Scientist: The target is C-type lectin-1 from Pinctada, possibly a single domain of it: MFYILVFTVFVGNIYAVERVCPLGWMSHKNHCYMIVSKPTQSWFNANIQCENQNSTLAKLDSRSELEWIYQRLLARNEPVHFWIGGNRLKRFEEWRWVSDGQRIEFFDFYKTQPNQNTSLCIALWHPFKYDWADEPCTSSYGYICKI

The starting minibinder is: DDDDDDDDDDDDDEDSKREANELLEAVLQQMYEMYEDEDSTVDSLIELLERKLEDLRGKGETDAVRFVAKNIRVLLRILRRDDDDDEDRKRKR

This is the structural model for those sequences.
Amino acid sequence: MFYILVFTVFVGNIYAVERVCPLGWMSHKNHCYMIVSKPTQSWFNANIQCENQNSTLAKLDSRSELEWIYQRLLARNEPVHFWIGGNRLKRFEEWRWVSDGQRIEFFDFYKTQPNQNTSLCIALWHPFKYDWADEPCTSSYGYICKI
Amino acid sequence: DDDDDDDDDDDDDEDSKREANELLEAVLQQMYEMYEDEDSTVDSLIELLERKLEDLRGKGETDAVRFVAKNIRVLLRILRRDDDDDEDRKRKR
Repeated sequence: MFYILVFTVFVGNIYAVERVCPLGWMSHKNHCYMIVSKPTQSWFNANIQCENQNSTLAKLDSRSELEWIYQRLLARNEPVHFWIGGNRLKRFEEWRWVSDGQRIEFFDFYKTQPNQNTSLCIALWHPFKYDWADEPCTSSYGYICKI
Repeated sequence: DDDDDDDDDDDDDEDSKREANELLEAVLQQMYEMYEDEDSTVDSLIELLERKLEDLRGKGETDAVRFVAKNIRVLLRILRRDDDDDEDRKRKR
């Protein structure tokens, strides 16, 4: 159950619709997030795990959303990298989100990234304070699901 | 076998995951080579992956085969997605 509709808005927005997230998920600006540190998974399995939770690997497409996620990850203080939905699996020159296929337009790659020609998936990279790195999609990392 | 039929903390599961990752990495390496080939298209990649799935159906029903097949299906969904904005942004007026 992902939503509780308390009251419908009438005549000038008396009540707002609030998003309620599943137990164990964090709420932020009409979205729900689950950060999974263990067990680690390949990007493909992480994608499947998110789908099994009726969610997707996270699309993180604004500065404010990224900063909120970074604060959560830094607060956990775990030496774990995290998969997100960014990938170039369809076309090598095109980074896209797995959730909706949209091109990534806002990037937060660390300054030396992307830097590997066989790295087709994006992880939030712990040593870079979770700036983005391109990584082999078969590497086993934590992951972030978003609803 | 190891005394444990479904114990995922030991040999069969880890060996299956390792074998599956090696197979999947080989598939990805082929895709990488196709990205560099000017004659290759997204349809060429789809054909490669469909052929790989068919080859896997000729093998037994091992955990590695199931794992790789699931991952190839994720790839196929990505490749087959209609990217709404690709061609619209290139229209001439």

Every structure and outcome here reflects a computer prediction of the interface rather than a laboratory measurement. How does the binder mutation R81S fare?

Colleague: It is strongly disfavored by the calculation. Binder R81, in a loop, hydrogen bonds to the backbone of target V98 and lies against D100 and G101. Serine keeps only the backbone hydrogen bond to target K90, and binder D83 also loses its salt bridge to target R96. Arginine's long side chain probably anchors this loop.

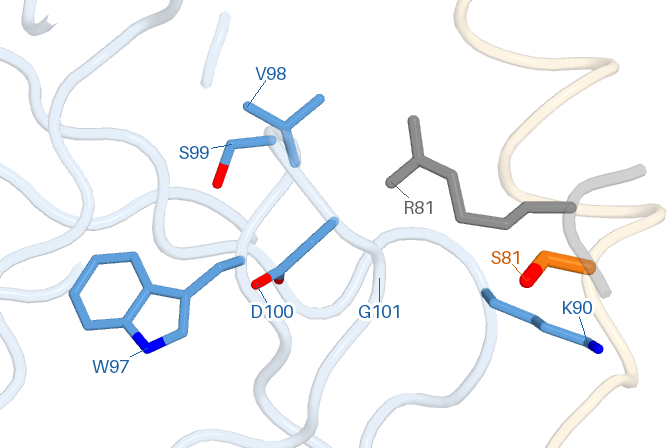
R81S beside target K90 and W97 to G101, with the old side chain gray, the new one orange and target residues blue. These views use one predicted model apiece and draw its polar contacts as dashes; the text follows the consensus of the predictions, so the two can differ.

Scientist: What about L28M, V42T, F67Y and R81F together?

Colleague: The calculation strongly disfavors this mutant. Binder M28 reaches target L120 and Y67 hydrogen bonds to target S42, but T42 gives up most of valine's packing on target K90 and R91. F81 still covers target D100 and G101, though its ring cannot hydrogen bond to V98. No single mutation can be blamed.

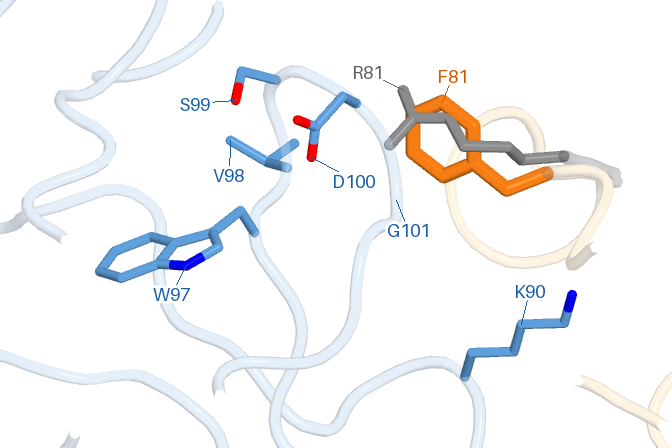
R81F with target K90 and W97 to G101.

Scientist: What does Y35E do in helix 1?

Colleague: It is disfavored. Binder Y35 hydrogen bonds to the backbone of target L89 and rests against F92 and L120, whereas glutamate finds no lasting contact. A shorter, charged side chain seems poorly suited to that hydrophobic patch.

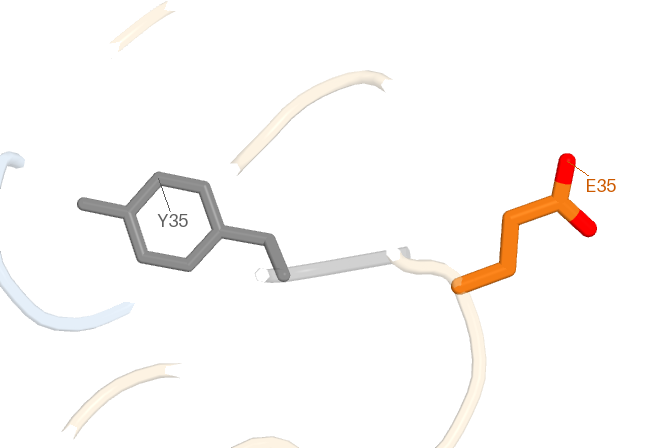
Y35E, with the old binder laid onto the new pose and no target residue close enough to draw.

Scientist: And V42F in helix 2?

Colleague: That is heavily disfavored. Phenylalanine touches target K90 and R91 just as valine does, but other contacts disappear: binder Y32's hydrogen bond to target N117, Y35's packing on target L120 and D83's on target R96. The surrounding fit may depend on valine's size and shape.

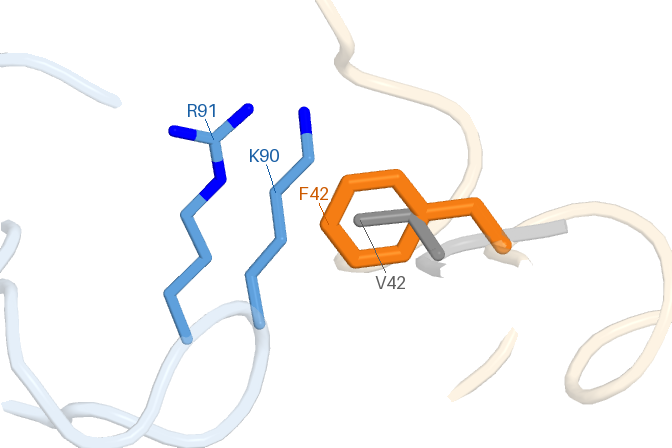
V42F next to target K90 and R91.

Scientist: How does N71Q in helix 3 turn out?

Colleague: The calculation favors it, so it becomes the working design. Asparagine sits against target F44 and hydrogen bonds to N45. Glutamine packs against both and hydrogen bonds to target S42. Its extra methylene plausibly gives the amide a better reach to the polar residues bordering F44.

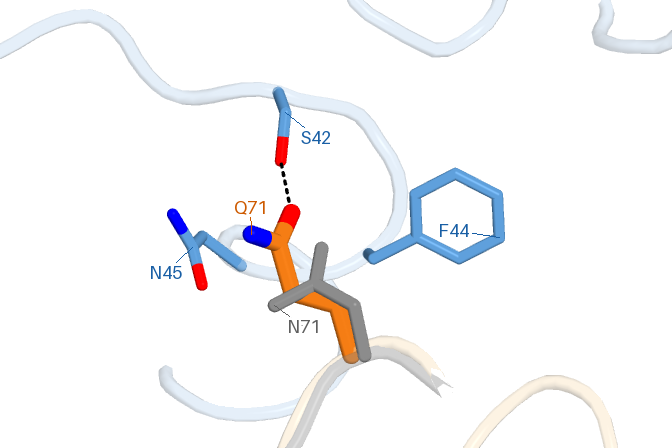
N71Q with target S42, F44 and N45.

Scientist: With Q71 in place, what comes of L75F, R77K, L79E and D86Q?

Colleague: They are strongly disfavored. In the working design, L75 meets target F44 and L89, L79 lies along target K90, and R77 and D86 form salt bridges with target E51 and R91, respectively. The mutant cannot be placed reliably on the target, so there are no new contacts to show which change is responsible.

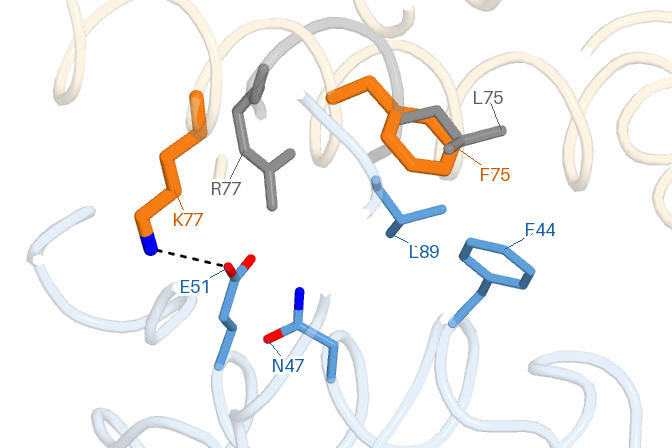
L75F and R77K with target F44, N47, E51 and L89.

Scientist: What happens with D82A in the loop?

Colleague: The calculation is indifferent, and the working design keeps D82. The aspartate has no stable partner, and alanine only grazes target K90. Binder D84 gains a salt bridge to target R103, while binder Y32 loses its hydrogen bond to target N117.

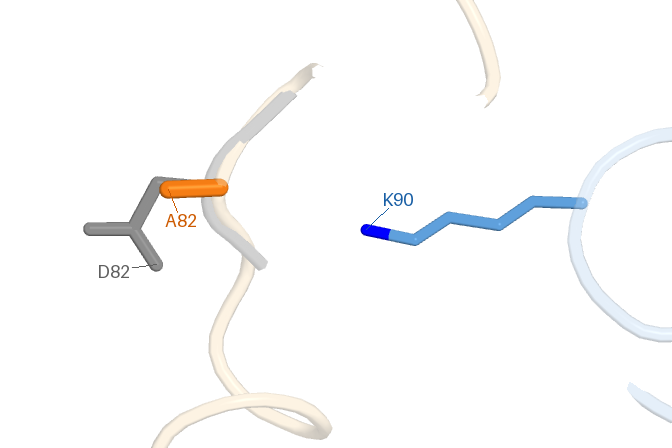
D82A near target K90.

Scientist: Suppose the binder takes V74A, R81F, D85N and R91Q?

Colleague: That combination is disfavored by a wide margin. Binder V74 fits against target F44, N47 and I48, but alanine merely brushes N47. F81 lacks the hydrogen bond to target V98, and uncharged N85 drops the salt bridge to target R96. Binder position 91 has no steady contact either way. Several losses could contribute.

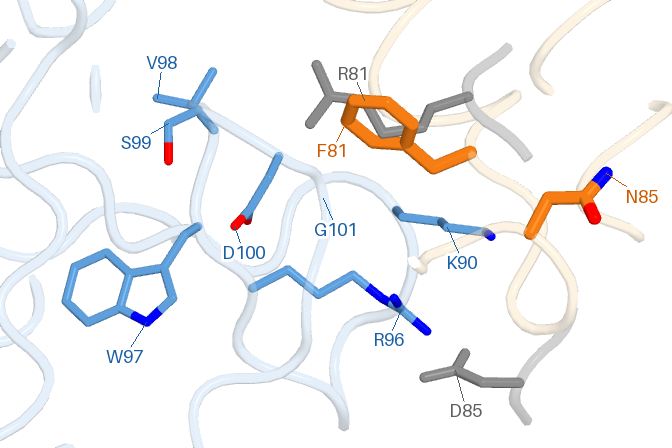
R81F and D85N with target K90 and R96 to G101.

Scientist: How about Q29Y, F67L, R77N and R81L?

Colleague: The calculation disfavors them. Binder positions 29 and 67 lose touch with target T118 and N45, respectively, and N77 cannot keep the salt bridge to target E51. L81 retains only its backbone bond to target K90. The lost arginine contacts are a plausible cause, though this mutant does not isolate them.

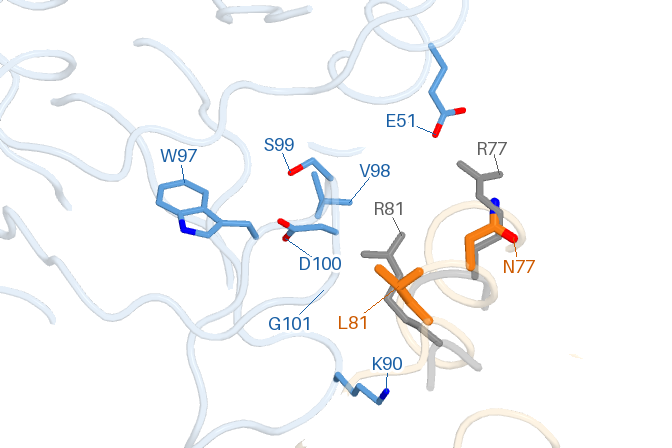
R81L and R77N with target E51, K90 and W97 to G101.

Scientist: What is the effect of D1N?

Colleague: It is neither favored nor disfavored, and is not carried forward. The binder's first residue makes no consistent target contact in either form, which probably explains why removing its side-chain charge matters so little.

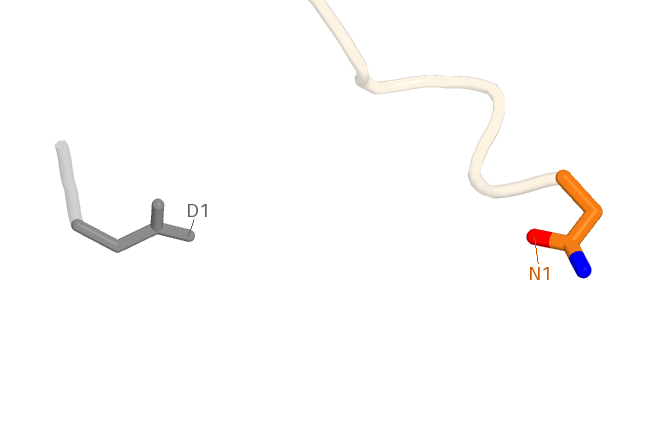
D1N, with the old binder laid onto the new pose and no target residue within drawing range.

Scientist: And L24Y, F67Y, L79Y and R89K?

Colleague: This mutant is strongly disfavored, and its pose shifts. Binder position 24 leaves target F44 and T138, position 67 leaves target N45, and both tyrosines settle on target I48. Y79 moves from target K90 to L89, while binder K89 just skims target R91. Binder E25 also loses its hydrogen bond to target T138. The added bulk may not fit the original arrangement.

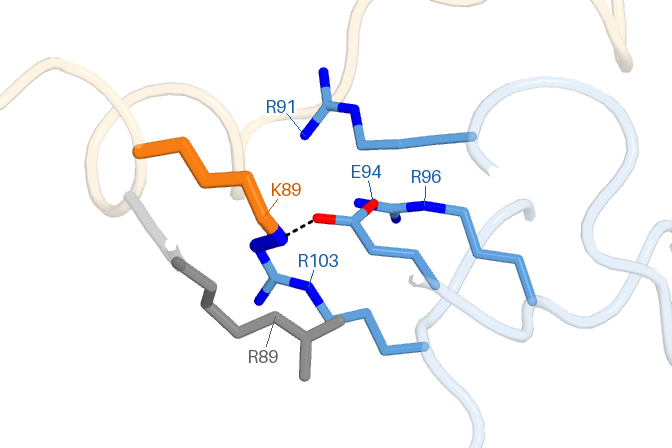
R89K with target R91, E94, R96 and R103, the old binder laid onto the new pose.

Scientist: What does R81G give?

Colleague: It comes out disfavored. Glycine keeps the backbone bond to target K90 but has no side chain to reach V98, D100 or G101. As with serine, this suggests that the backbone bond alone cannot stand in for arginine's full set of contacts.

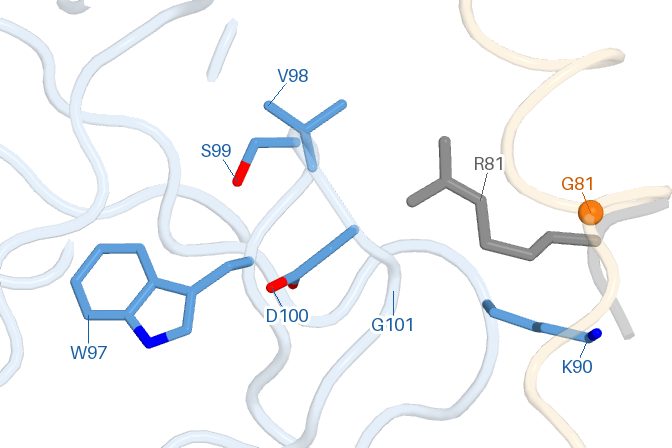
R81G with target K90 and W97 to G101.

Scientist: How does L24M in helix 1 compare?

Colleague: The calculation rates it about level, so L24 stays. Leucine touches target F44 and T138, while methionine keeps only F44. Another flexible hydrophobic side chain appears acceptable here.

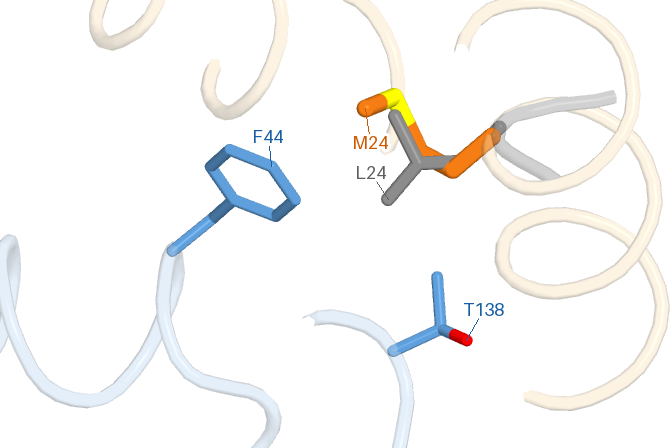
L24M beside target F44 and T138.

Scientist: What about Q71V?

Colleague: Valine is disfavored there. It still meets target F44, but loses the hydrogen bond to S42 and the packing on N45. Binder V74 also comes away from target F44. This position seems to benefit from both length and an amide, and valine offers neither.

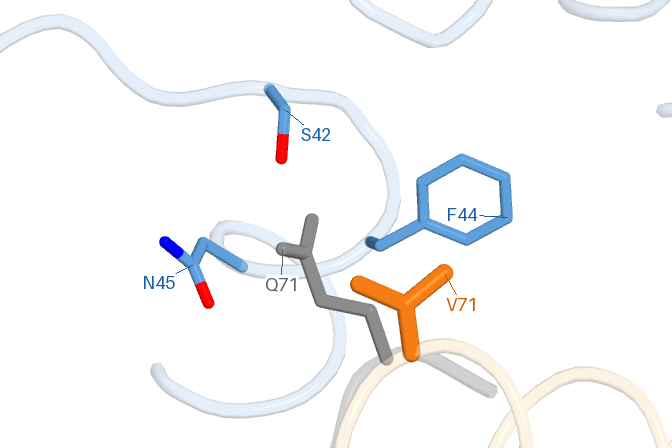
Q71V with target S42, F44 and N45.

Scientist: What follows from Y35A, F67M, Q71K and R89L?

Colleague: The calculation heavily disfavors the set. Binder A35 still touches target F92 but loses L120 and the hydrogen bond to L89. K71 keeps only target F44, and binder M67 and L89 have no steady partners. The losses at 35 and 71 echo the single mutants there, although their shares cannot be separated.

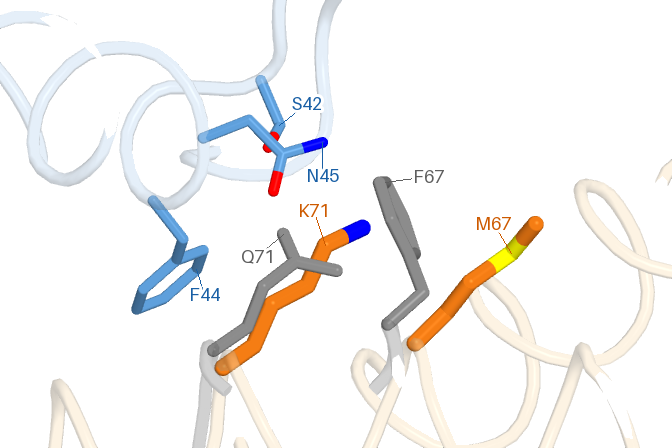
Q71K and F67M with target S42, F44 and N45.

Scientist: How do D12G, F67I, D82A and D85E fare?

Colleague: They are favored, and all enter the working design. At position 85 in helix 4, the longer glutamate trades a salt bridge with target R96 for one with R103, and lies against target R91 and E94 despite sharing E94's charge. Binder D84 also pairs with target R103. I67 touches target N45 more lightly than phenylalanine does, and binder Q71 now hydrogen bonds to that residue. G12 and A82 make no steady contact. Rearranged charge pairing may help, but no one mutation can take the credit, and D82A alone is neutral.

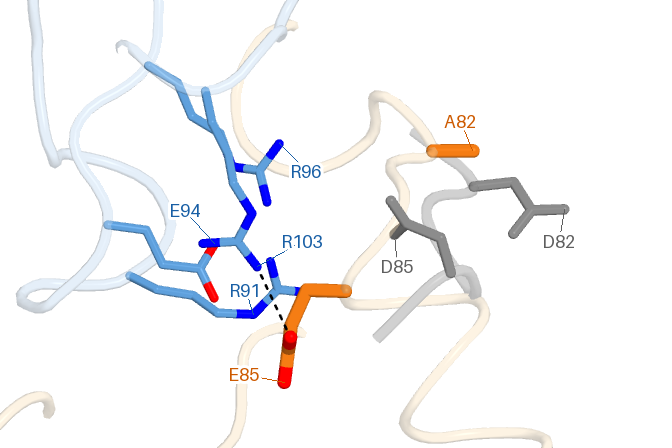
D85E and D82A with target R91, E94, R96 and R103, the old binder laid onto the new pose.

Scientist: On that background, what about K17I, V42Q, V74Y and R81D?

Colleague: The mutant is strongly disfavored. Binder Y74 adds hydrogen bonds to target N47 and E51, and Q42 bonds to the backbone of target K90. However, I17 loses a faint contact with target T40 and Q41, and D81 loses target V98, D100 and G101. An acid may also be unwelcome near D100. New hydrogen bonds alone evidently do not ensure a better prediction.

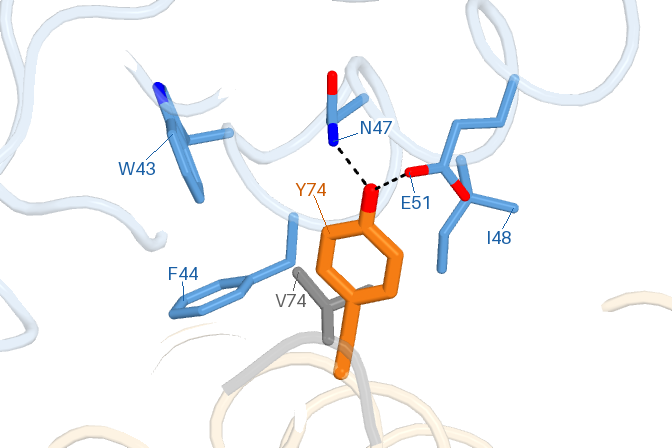
V74Y with target W43, F44, N47, I48 and E51.

Scientist: And Y35L, V42S, I67F and V74P?

Colleague: The calculation strongly disfavors them and finds no dependable placement for the binder. Leucine lacks the hydroxyl that Y35 can offer the backbone of target L89, and serine has less nonpolar surface for target K90 and R91. Proline could distort helix 3 where V74 meets target F44 and I48. Without a reliable pose, these remain chemical inferences.

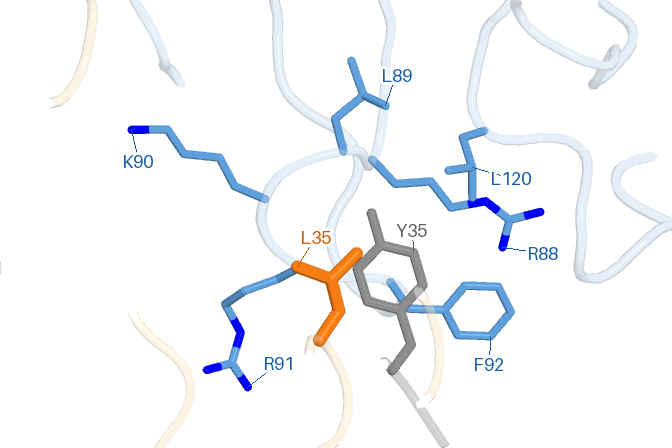
Y35L with target R88 to F92 and L120.

Scientist: Which design is best overall?

Colleague: It is the one carrying N71Q together with D12G, F67I, D82A and D85E. The calculation favors it over the start and predicts its interface with confidence. Its sequence is: DDDDDDDDDDDGDEDSKREANELLEAVLQQMYEMYEDEDSTVDSLIELLERKLEDLRGKGETDAVRIVAKQIRVLLRILRRADDEDEDRKRKR

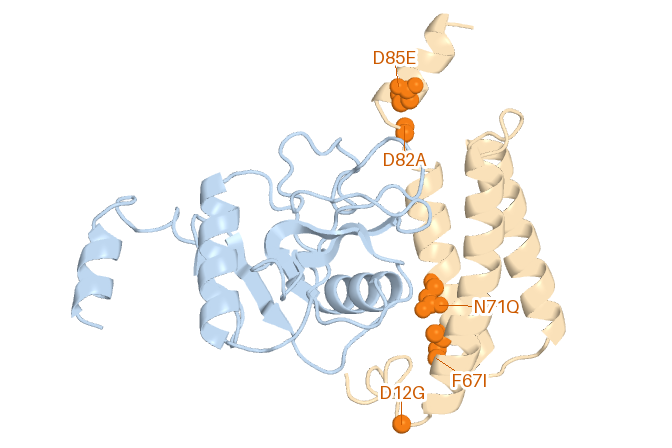
The whole final complex, with the target pale blue, the binder pale orange and side chains that differ from the start as orange spheres.

Scientist: So what does this target want from a binder?

Colleague: The predictions favor a hydrophobic center bordered by well-placed polar groups. Binder L24, L28, V74 and L75 gather around target F44, while I78 covers target W43, L89 and V98. Methionine is tolerated at 24, but the others are not tested individually.

Single mutations give the clearest preferences. Binder position 81 favors arginine, which reaches the backbone of target V98. Position 35 favors tyrosine, which combines packing on target F92 and L120 with a hydrogen bond to L89. Position 42 favors compact valine over phenylalanine, and position 71 favors glutamine's long amide beside target S42, F44 and N45.

Around the edge, binder E25 hydrogen bonds to target T138 and binder R77 pairs with target E51. The acidic stretch from binder D83 to D86 complements target K90, R91, R96 and R103, though the value of each pairing is uncertain.

The predictions argue against replacing R81 or Y35, putting a bulky ring at 42, or putting a short nonpolar residue at 71. They also discourage changing several of the main contact positions at once, which can shift the modelled pose or leave no reliable one.